Designing a minibinder for a RelE/StbE toxin

A phenylalanine sits in this target's binding site, part of a greasy patch bordered by arginines, lysines and a β-strand. The target is a RelE/StbE-family mRNA interferase toxin from a Verrucomicrobiota type II toxin-antitoxin system. Every structure and outcome here is computed by a prediction model, and real binding may differ.

Target: MLIDLSKRFRTRIRAFPKSRRREIARVIDAVRDGFGAPHLHSGLGIRRLQGNYFACRAGLKLRLVFRARAGVLYFITAGNHDEVEAFMKSL

Starting binder, 91 residues: MRARLTVEVPKDLIFDLVAKQKLFDKLEELVEGSSEKPSLSYEDAEDPNTYLVHFILPAKYVDKFKEEAISILKKEIPDFDLSKISIEEIQ

Here is the predicted structure of the unmutated complex.
Amino acid sequence: MLIDLSKRFRTRIRAFPKSRRREIARVIDAVRDGFGAPHLHSGLGIRRLQGNYFACRAGLKLRLVFRARAGVLYFITAGNHDEVEAFMKSL
Amino acid sequence: MRARLTVEVPKDLIFDLVAKQKLFDKLEELVEGSSEKPSLSYEDAEDPNTYLVHFILPAKYVDKFKEEAISILKKEIPDFDLSKISIEEIQ
């Protein structure tokens, strides 16, 4: 399964310290391995937002937004609850 | 015509390379006048500690991007091996 990192996502993670970026990378790997298998979603907080947009948890207040399509996970942005809500409204 | 430049990258360096070395920023500078947006994606390599990192860009820029990528990768990866870069033309 291919992981695509959008410009918005890359810009957002650039602001994080090294340890947080490594955690995000581990979360992405776990989502890739568990996506489509609900019994593996525990602790990841994977949920559908709308259409083929999903969110997952990457720590207490951070969420990653991704789209799932044709063997690819497209990571679109990262943010807190309000930032994710605002992003979804701008679609 | 587009090209795919693929680099073998140790898994623990992927997000550092994206954030710290601004490799994709260099790509965006090279293609700034183009209507085609470049992309960055990755997947597991056969080696379990390695990602294949894919850059897709207009083919006319791929040689110059390779030069920039080598410069950055040599700074970040001790003993970086040029055979870890491959280029494929795609539609």

The binder's first helix lies over the patch around target F9, its second faces target K7, R10 and R14, and its second strand pairs with the target's strand. Each mutant is made from the current lead, the best design so far, and compared with it.

Mutant 1 is E28→S/D44→F. Binder E28 forms salt bridges with target K7 and R10, and binder D44 forms one with target R32. Predicted binding suffers badly, and no reliable pose emerges. Losing charge pairs at both positions is a plausible cause, though the swaps can't be separated.

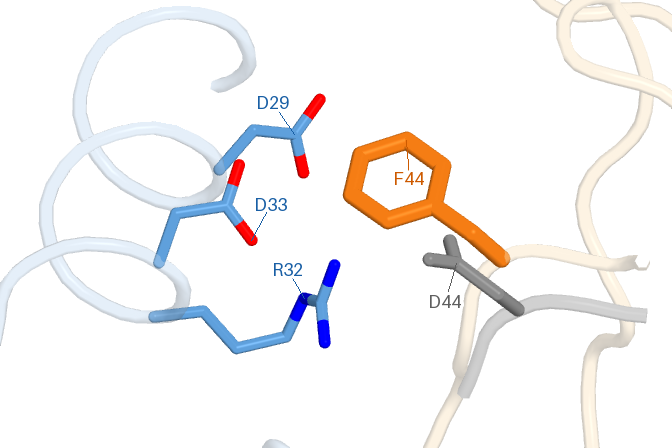
D44→F near target D29, R32 and D33, with the old side chain gray, the new one orange and target residues blue. Throughout, dashed lines are the polar contacts of just the one model drawn; the text follows the consensus of the predictions, so the two can differ.

Mutant 2 is F24→E/Y42→L. Binder F24 rests against target R10, while Y42 hydrogen-bonds to target I3 through the backbone and leans on I3 and L5. With these swaps, the binder is predicted to hold the target far less firmly. The model cannot place it with confidence, perhaps because two aromatic packing surfaces are gone.

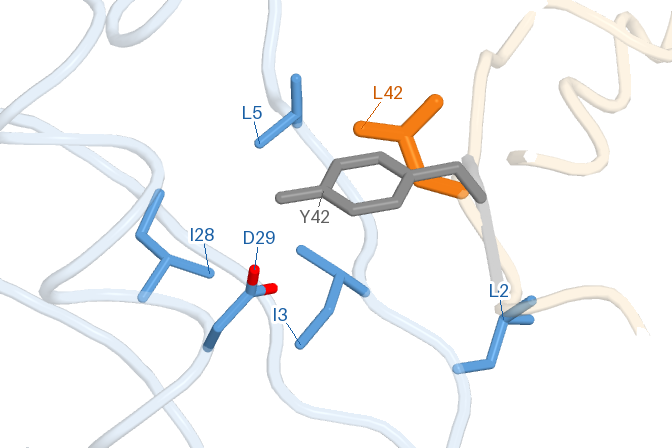
Y42→L, laid onto the earlier pose, near target I3, L5 and I28.

Mutant 3 is Y42→F/Y51→L. Binder Y42 covers target I3 and L5, and Y51, on the third strand, hydrogen-bonds to target D29. In silico, affinity declines steeply, and the pose is uncertain. Both hydroxyls disappear, along with one ring. Leucine's side chain cannot hydrogen-bond to D29, which may be part of the cost.

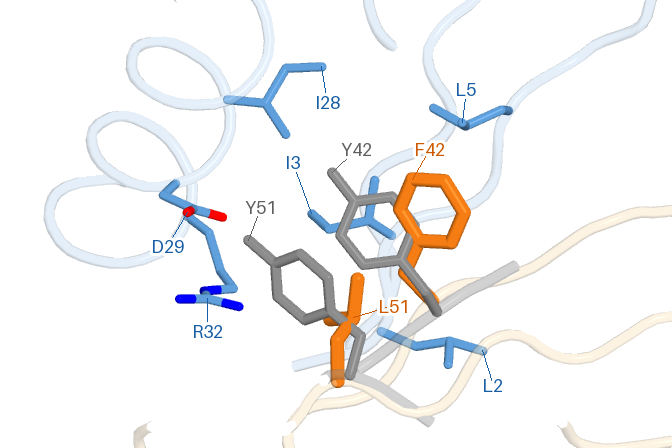
Y42→F/Y51→L, laid onto the earlier pose, near target I3, L5 and D29.

Mutant 4 is F15→Q/Y42→M. Binder F15, on the first helix, nestles among target L5, F9, I13, R21, I24, A25 and I28, and Y42 shares L5 with it. This binder is predicted to underperform the current lead by a wide margin, with no trustworthy pose. Polar glutamine probably suits the greasy pocket poorly, although methionine may contribute.

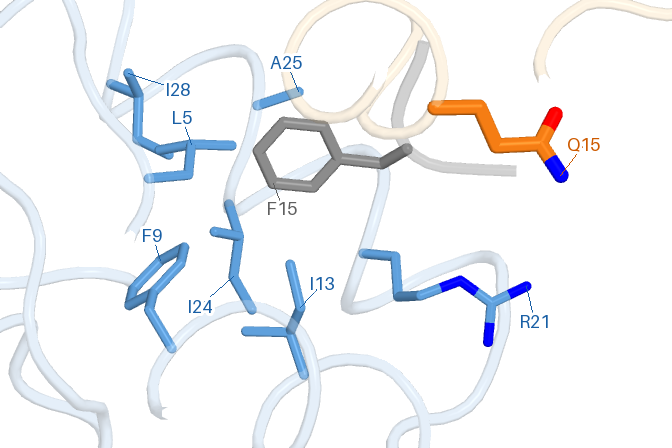
F15→Q among target L5, F9, I13, I24 and I28.

Mutant 5 is D16→A/E28→I. Binder D16 pairs with target K18 and R21, and E28 with target K7 and R10. The modelled grip is much looser than before, and no convincing complex forms. As in mutant 1, the likely problem is taking acids away from a positively charged surface.

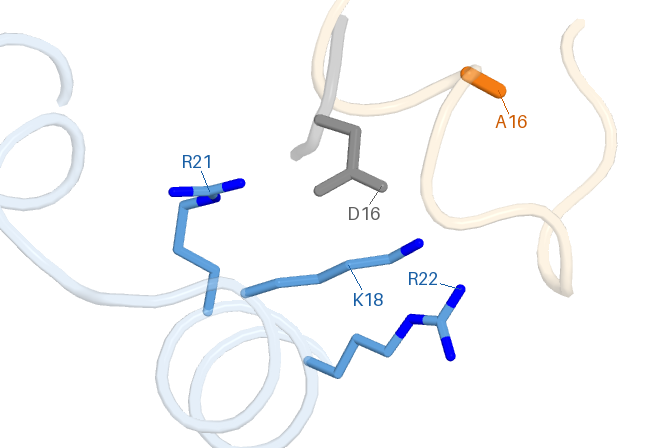
D16→A, laid onto the earlier pose, near target K18, R21 and R22.

Mutant 6 is D12→E/L27→V. Binder D12, on the first helix, only grazes target R22, and L27, on the second, makes no lasting target contact. Interaction with the target is predicted to be favored, so this becomes the current lead and both swaps carry forward. E12 now lies against R22, while V27 stays off the interface. Glutamate's extra methylene may supply the reach, but neither swap is tried alone.

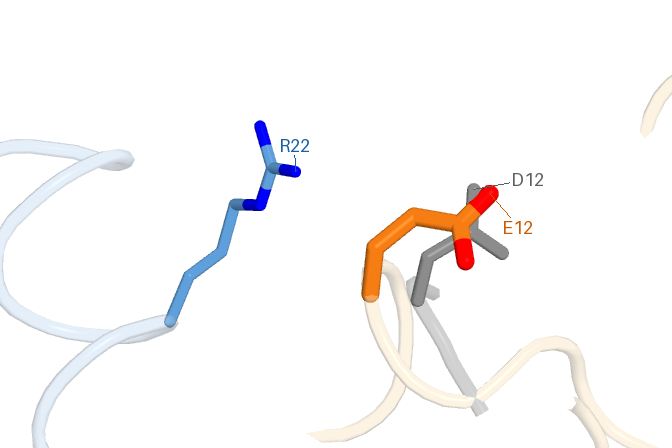
D12→E beside target R22.

Mutant 7 is V31→L. Binder V31 sits in the second helix without any steady hold on the target. Predicted binding suffers heavily. L31 makes no steady contact either, but binder A19 and K22 lose touch with target R14, while Q21 reaches it and L40 gains a backbone hydrogen bond to target L5. The larger side chain may shift the binder's own packing.

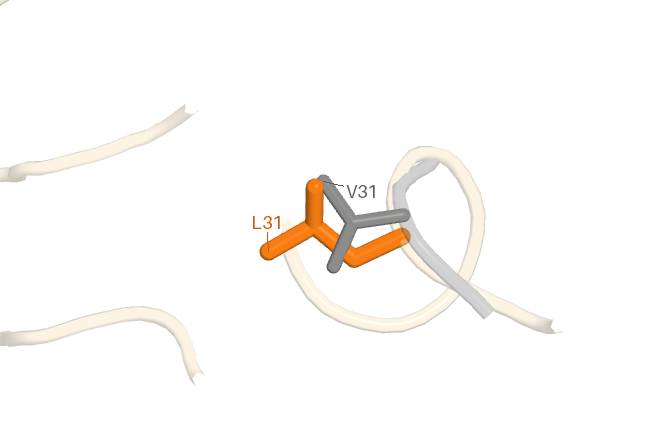
V31→L, with the old binder laid onto the new pose and no target residue close enough to draw.

Mutant 8 is I14→R/L40→A. In the current lead, binder I14 just brushes target A25, and L40 lightly touches target I3, D4, L5 and R10. The binder is expected to hold on far less firmly, and its pose is unresolved. Such faint contacts explain little. The two hydrophobic residues may support the fold, or the added positive charge may be unwelcome.

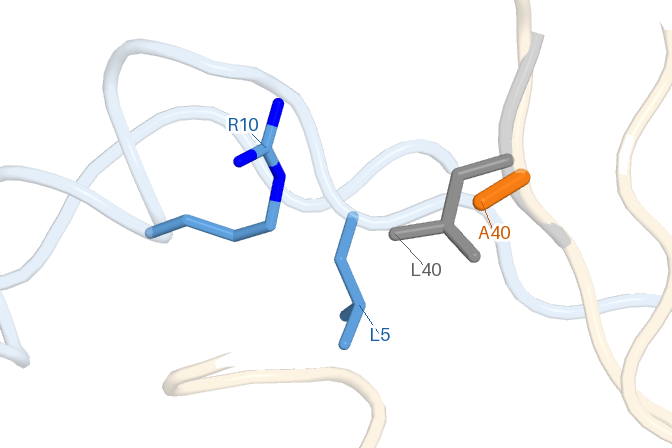
L40→A near target L5 and R10.

Mutant 9 is A19→E/K22→R. Binder A19 tucks against target R10, I13 and R14, with a backbone hydrogen bond to R14. K22, in the following loop, also touches R14 despite their like charges. Computed affinity falls far below the current lead's. E19 gains a salt bridge to target R21, and R22 on the binder remains against R14, but binder F15 loses target F9 and I24. Glutamate may be too bulky here, prying F15 partly out of its pocket.

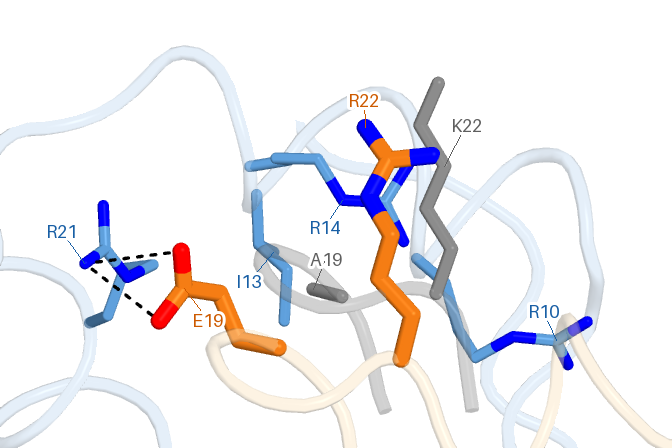
A19→E/K22→R near target R10, I13, R14 and R21.

Mutant 10 is E12→P/Y51→W. Binder E12 lies along target R22, and Y51 touches and hydrogen-bonds to target D29. This binder is predicted to fall well short of the current lead. P12 has no stable contact, W51 trades D29 for target R32, and binder D16 loses its salt bridge to target K18. Proline could distort the helix, and tryptophan may fit poorly where the hydroxyl met D29.

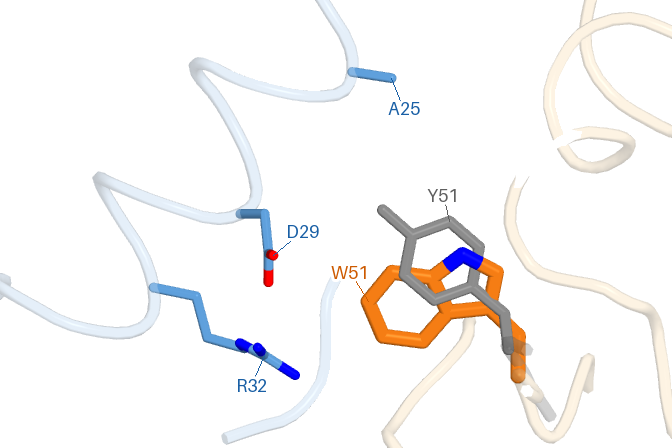
Y51→W near target A25, D29 and R32.

Mutant 11 is F15→W/D16→A. Binder F15 fills the hydrophobic pocket, and D16 pairs with target K18 and R21. The predicted grip is far looser. W15 keeps only target A25, and A16 has no steady partner. Tryptophan seems too large for the pocket, though the missing acid could matter as well.

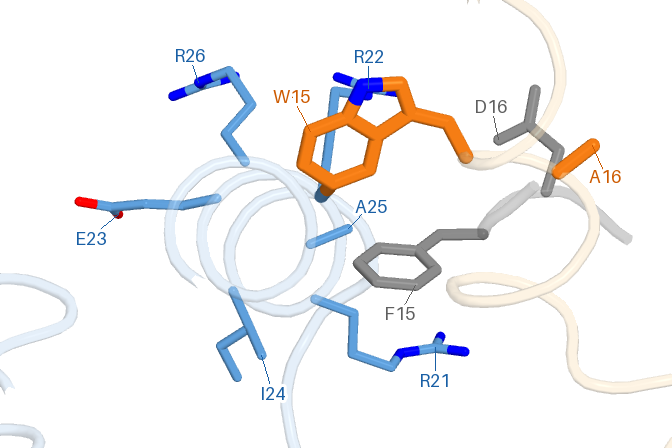
F15→W/D16→A, with the old binder laid onto the new pose, near target R21, I24 and A25.

Mutant 12 is F24→E, this time alone. Binder F24 lies against target R10. Interaction is predicted to be strongly disfavored, with no dependable pose. An acid near an arginine looks attractive, but this position probably needs hydrophobic bulk, perhaps for the binder's own core. This swap could account for mutant 2 by itself.

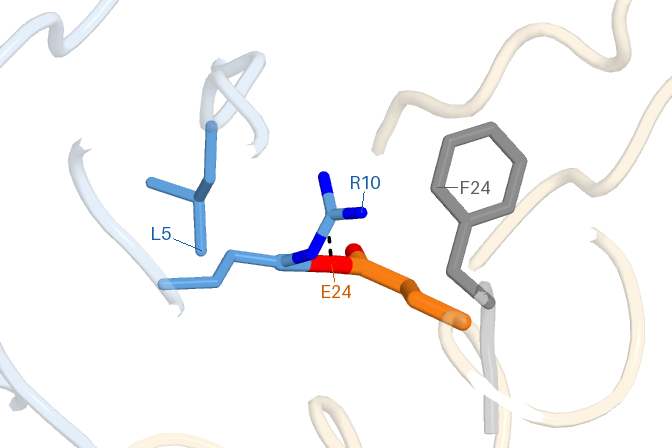
F24→E near target L5 and R10.

Mutant 13 is M1→Q/D16→T. Binder M1 has no regular target contact, while D16 forms salt bridges with target K18 and R21. Modelled binding suffers greatly. Q1 stays off the interface, and T16 merely skims R21. The lost charge is the likelier cause, in keeping with both mutants carrying D16→A.

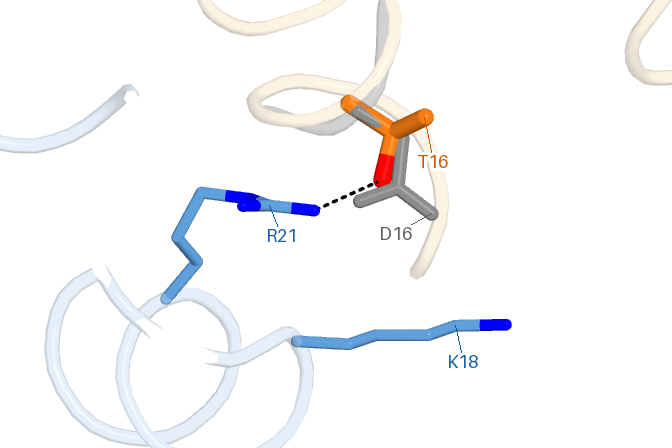
D16→T near target K18 and R21.

Mutant 14 is F24→M/E43→G. Binder F24 contacts target R10, and E43, in the second strand, rests on target L2. The predicted hold is much weaker. M24 still meets R10, but G43 makes only glancing contacts, and binder A19 and K22 lose their links to target R14. Glycine may loosen the strand, or methionine may replace the ring imperfectly.

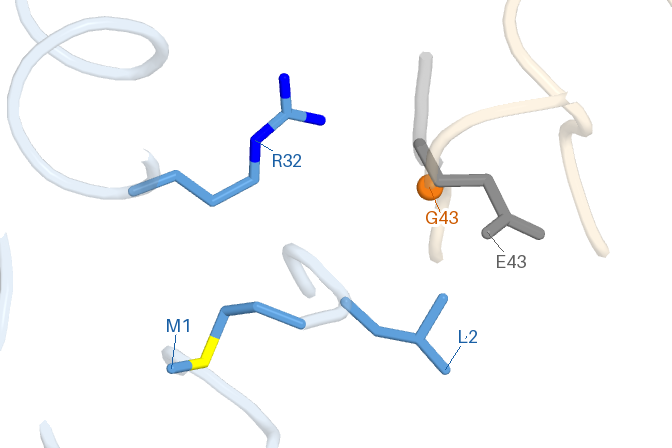
E43→G near target M1, L2 and R32.

Mutant 15 is S34→E. Binder S34 sits in a loop, with no persistent target contact. In silico, affinity improves, and the swap joins the current lead. E34 has no steady partner either, but binder E28 now presses against target K7, L40 hydrogen-bonds to the backbone of target L5, and S41 meets target D4. The effect looks indirect, possibly from extra negative charge facing a basic target or from a better-set loop.

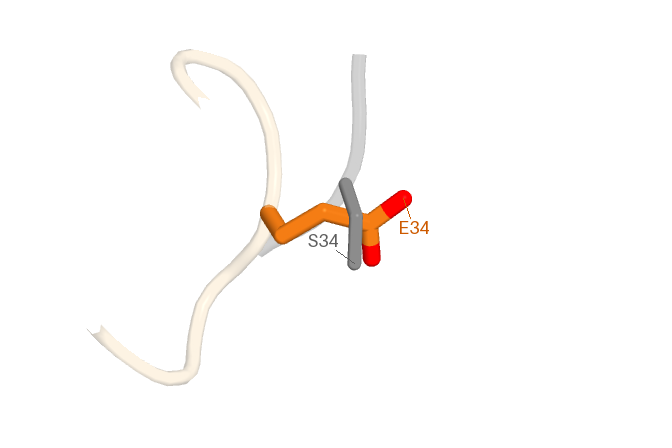
S34→E, with no target residue close enough to draw.

Mutant 16 is S41→T. Binder S41, in the pairing strand, touches target D4. This binder is predicted to underperform the current lead. T41 spreads over target L2, I3 and D4, but binder E12 loses target R22 and A19 loses target I13. The extra methyl may tilt the binder, gaining strand contact at the first helix's expense.

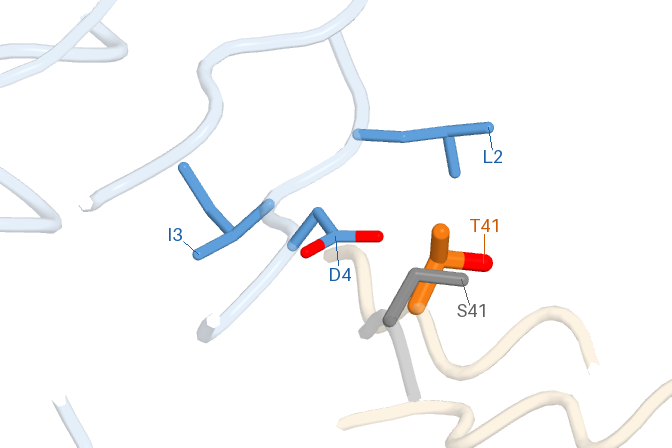
S41→T beside target L2, I3 and D4.

The best design overall is mutant 15, carrying D12→E/L27→V/S34→E. It is predicted to bind far better than the start, with a confidently modelled interface.

Final binder: MRARLTVEVPKELIFDLVAKQKLFDKVEELVEGESEKPSLSYEDAEDPNTYLVHFILPAKYVDKFKEEAISILKKEIPDFDLSKISIEEIQ

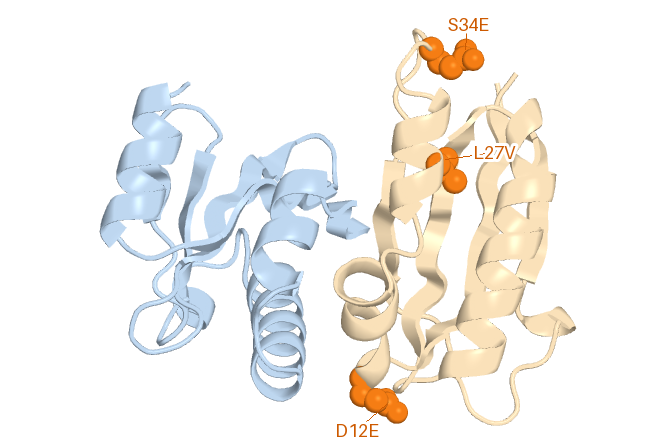
The final complex, with the target pale blue, the binder pale orange and the side chains that differ from the start as orange spheres.

What does this target want? The predictions favor a phenylalanine at binder position 15, filling the pocket around target F9, with a small alanine at 19 against target I13. Around that center they favor acids: binder D16 for target K18 and R21, D25 for R10 and R14, E28 for K7 and R10, D44 for R32, and E12 alongside R22. Binder L40 and Y42 pair with the target's strand, with serine preferred to threonine between them, and Y51 offers a hydroxyl to target D29. Many of these preferences rest on paired swaps, and D25 is never varied.

Away from the main contacts, the predictions favor glutamate at binder position 34 and argue against an acid at 24 or leucine at 31. They also suggest avoiding swaps that strip the acids, crowd the pocket, or win a new contact while unseating the first helix.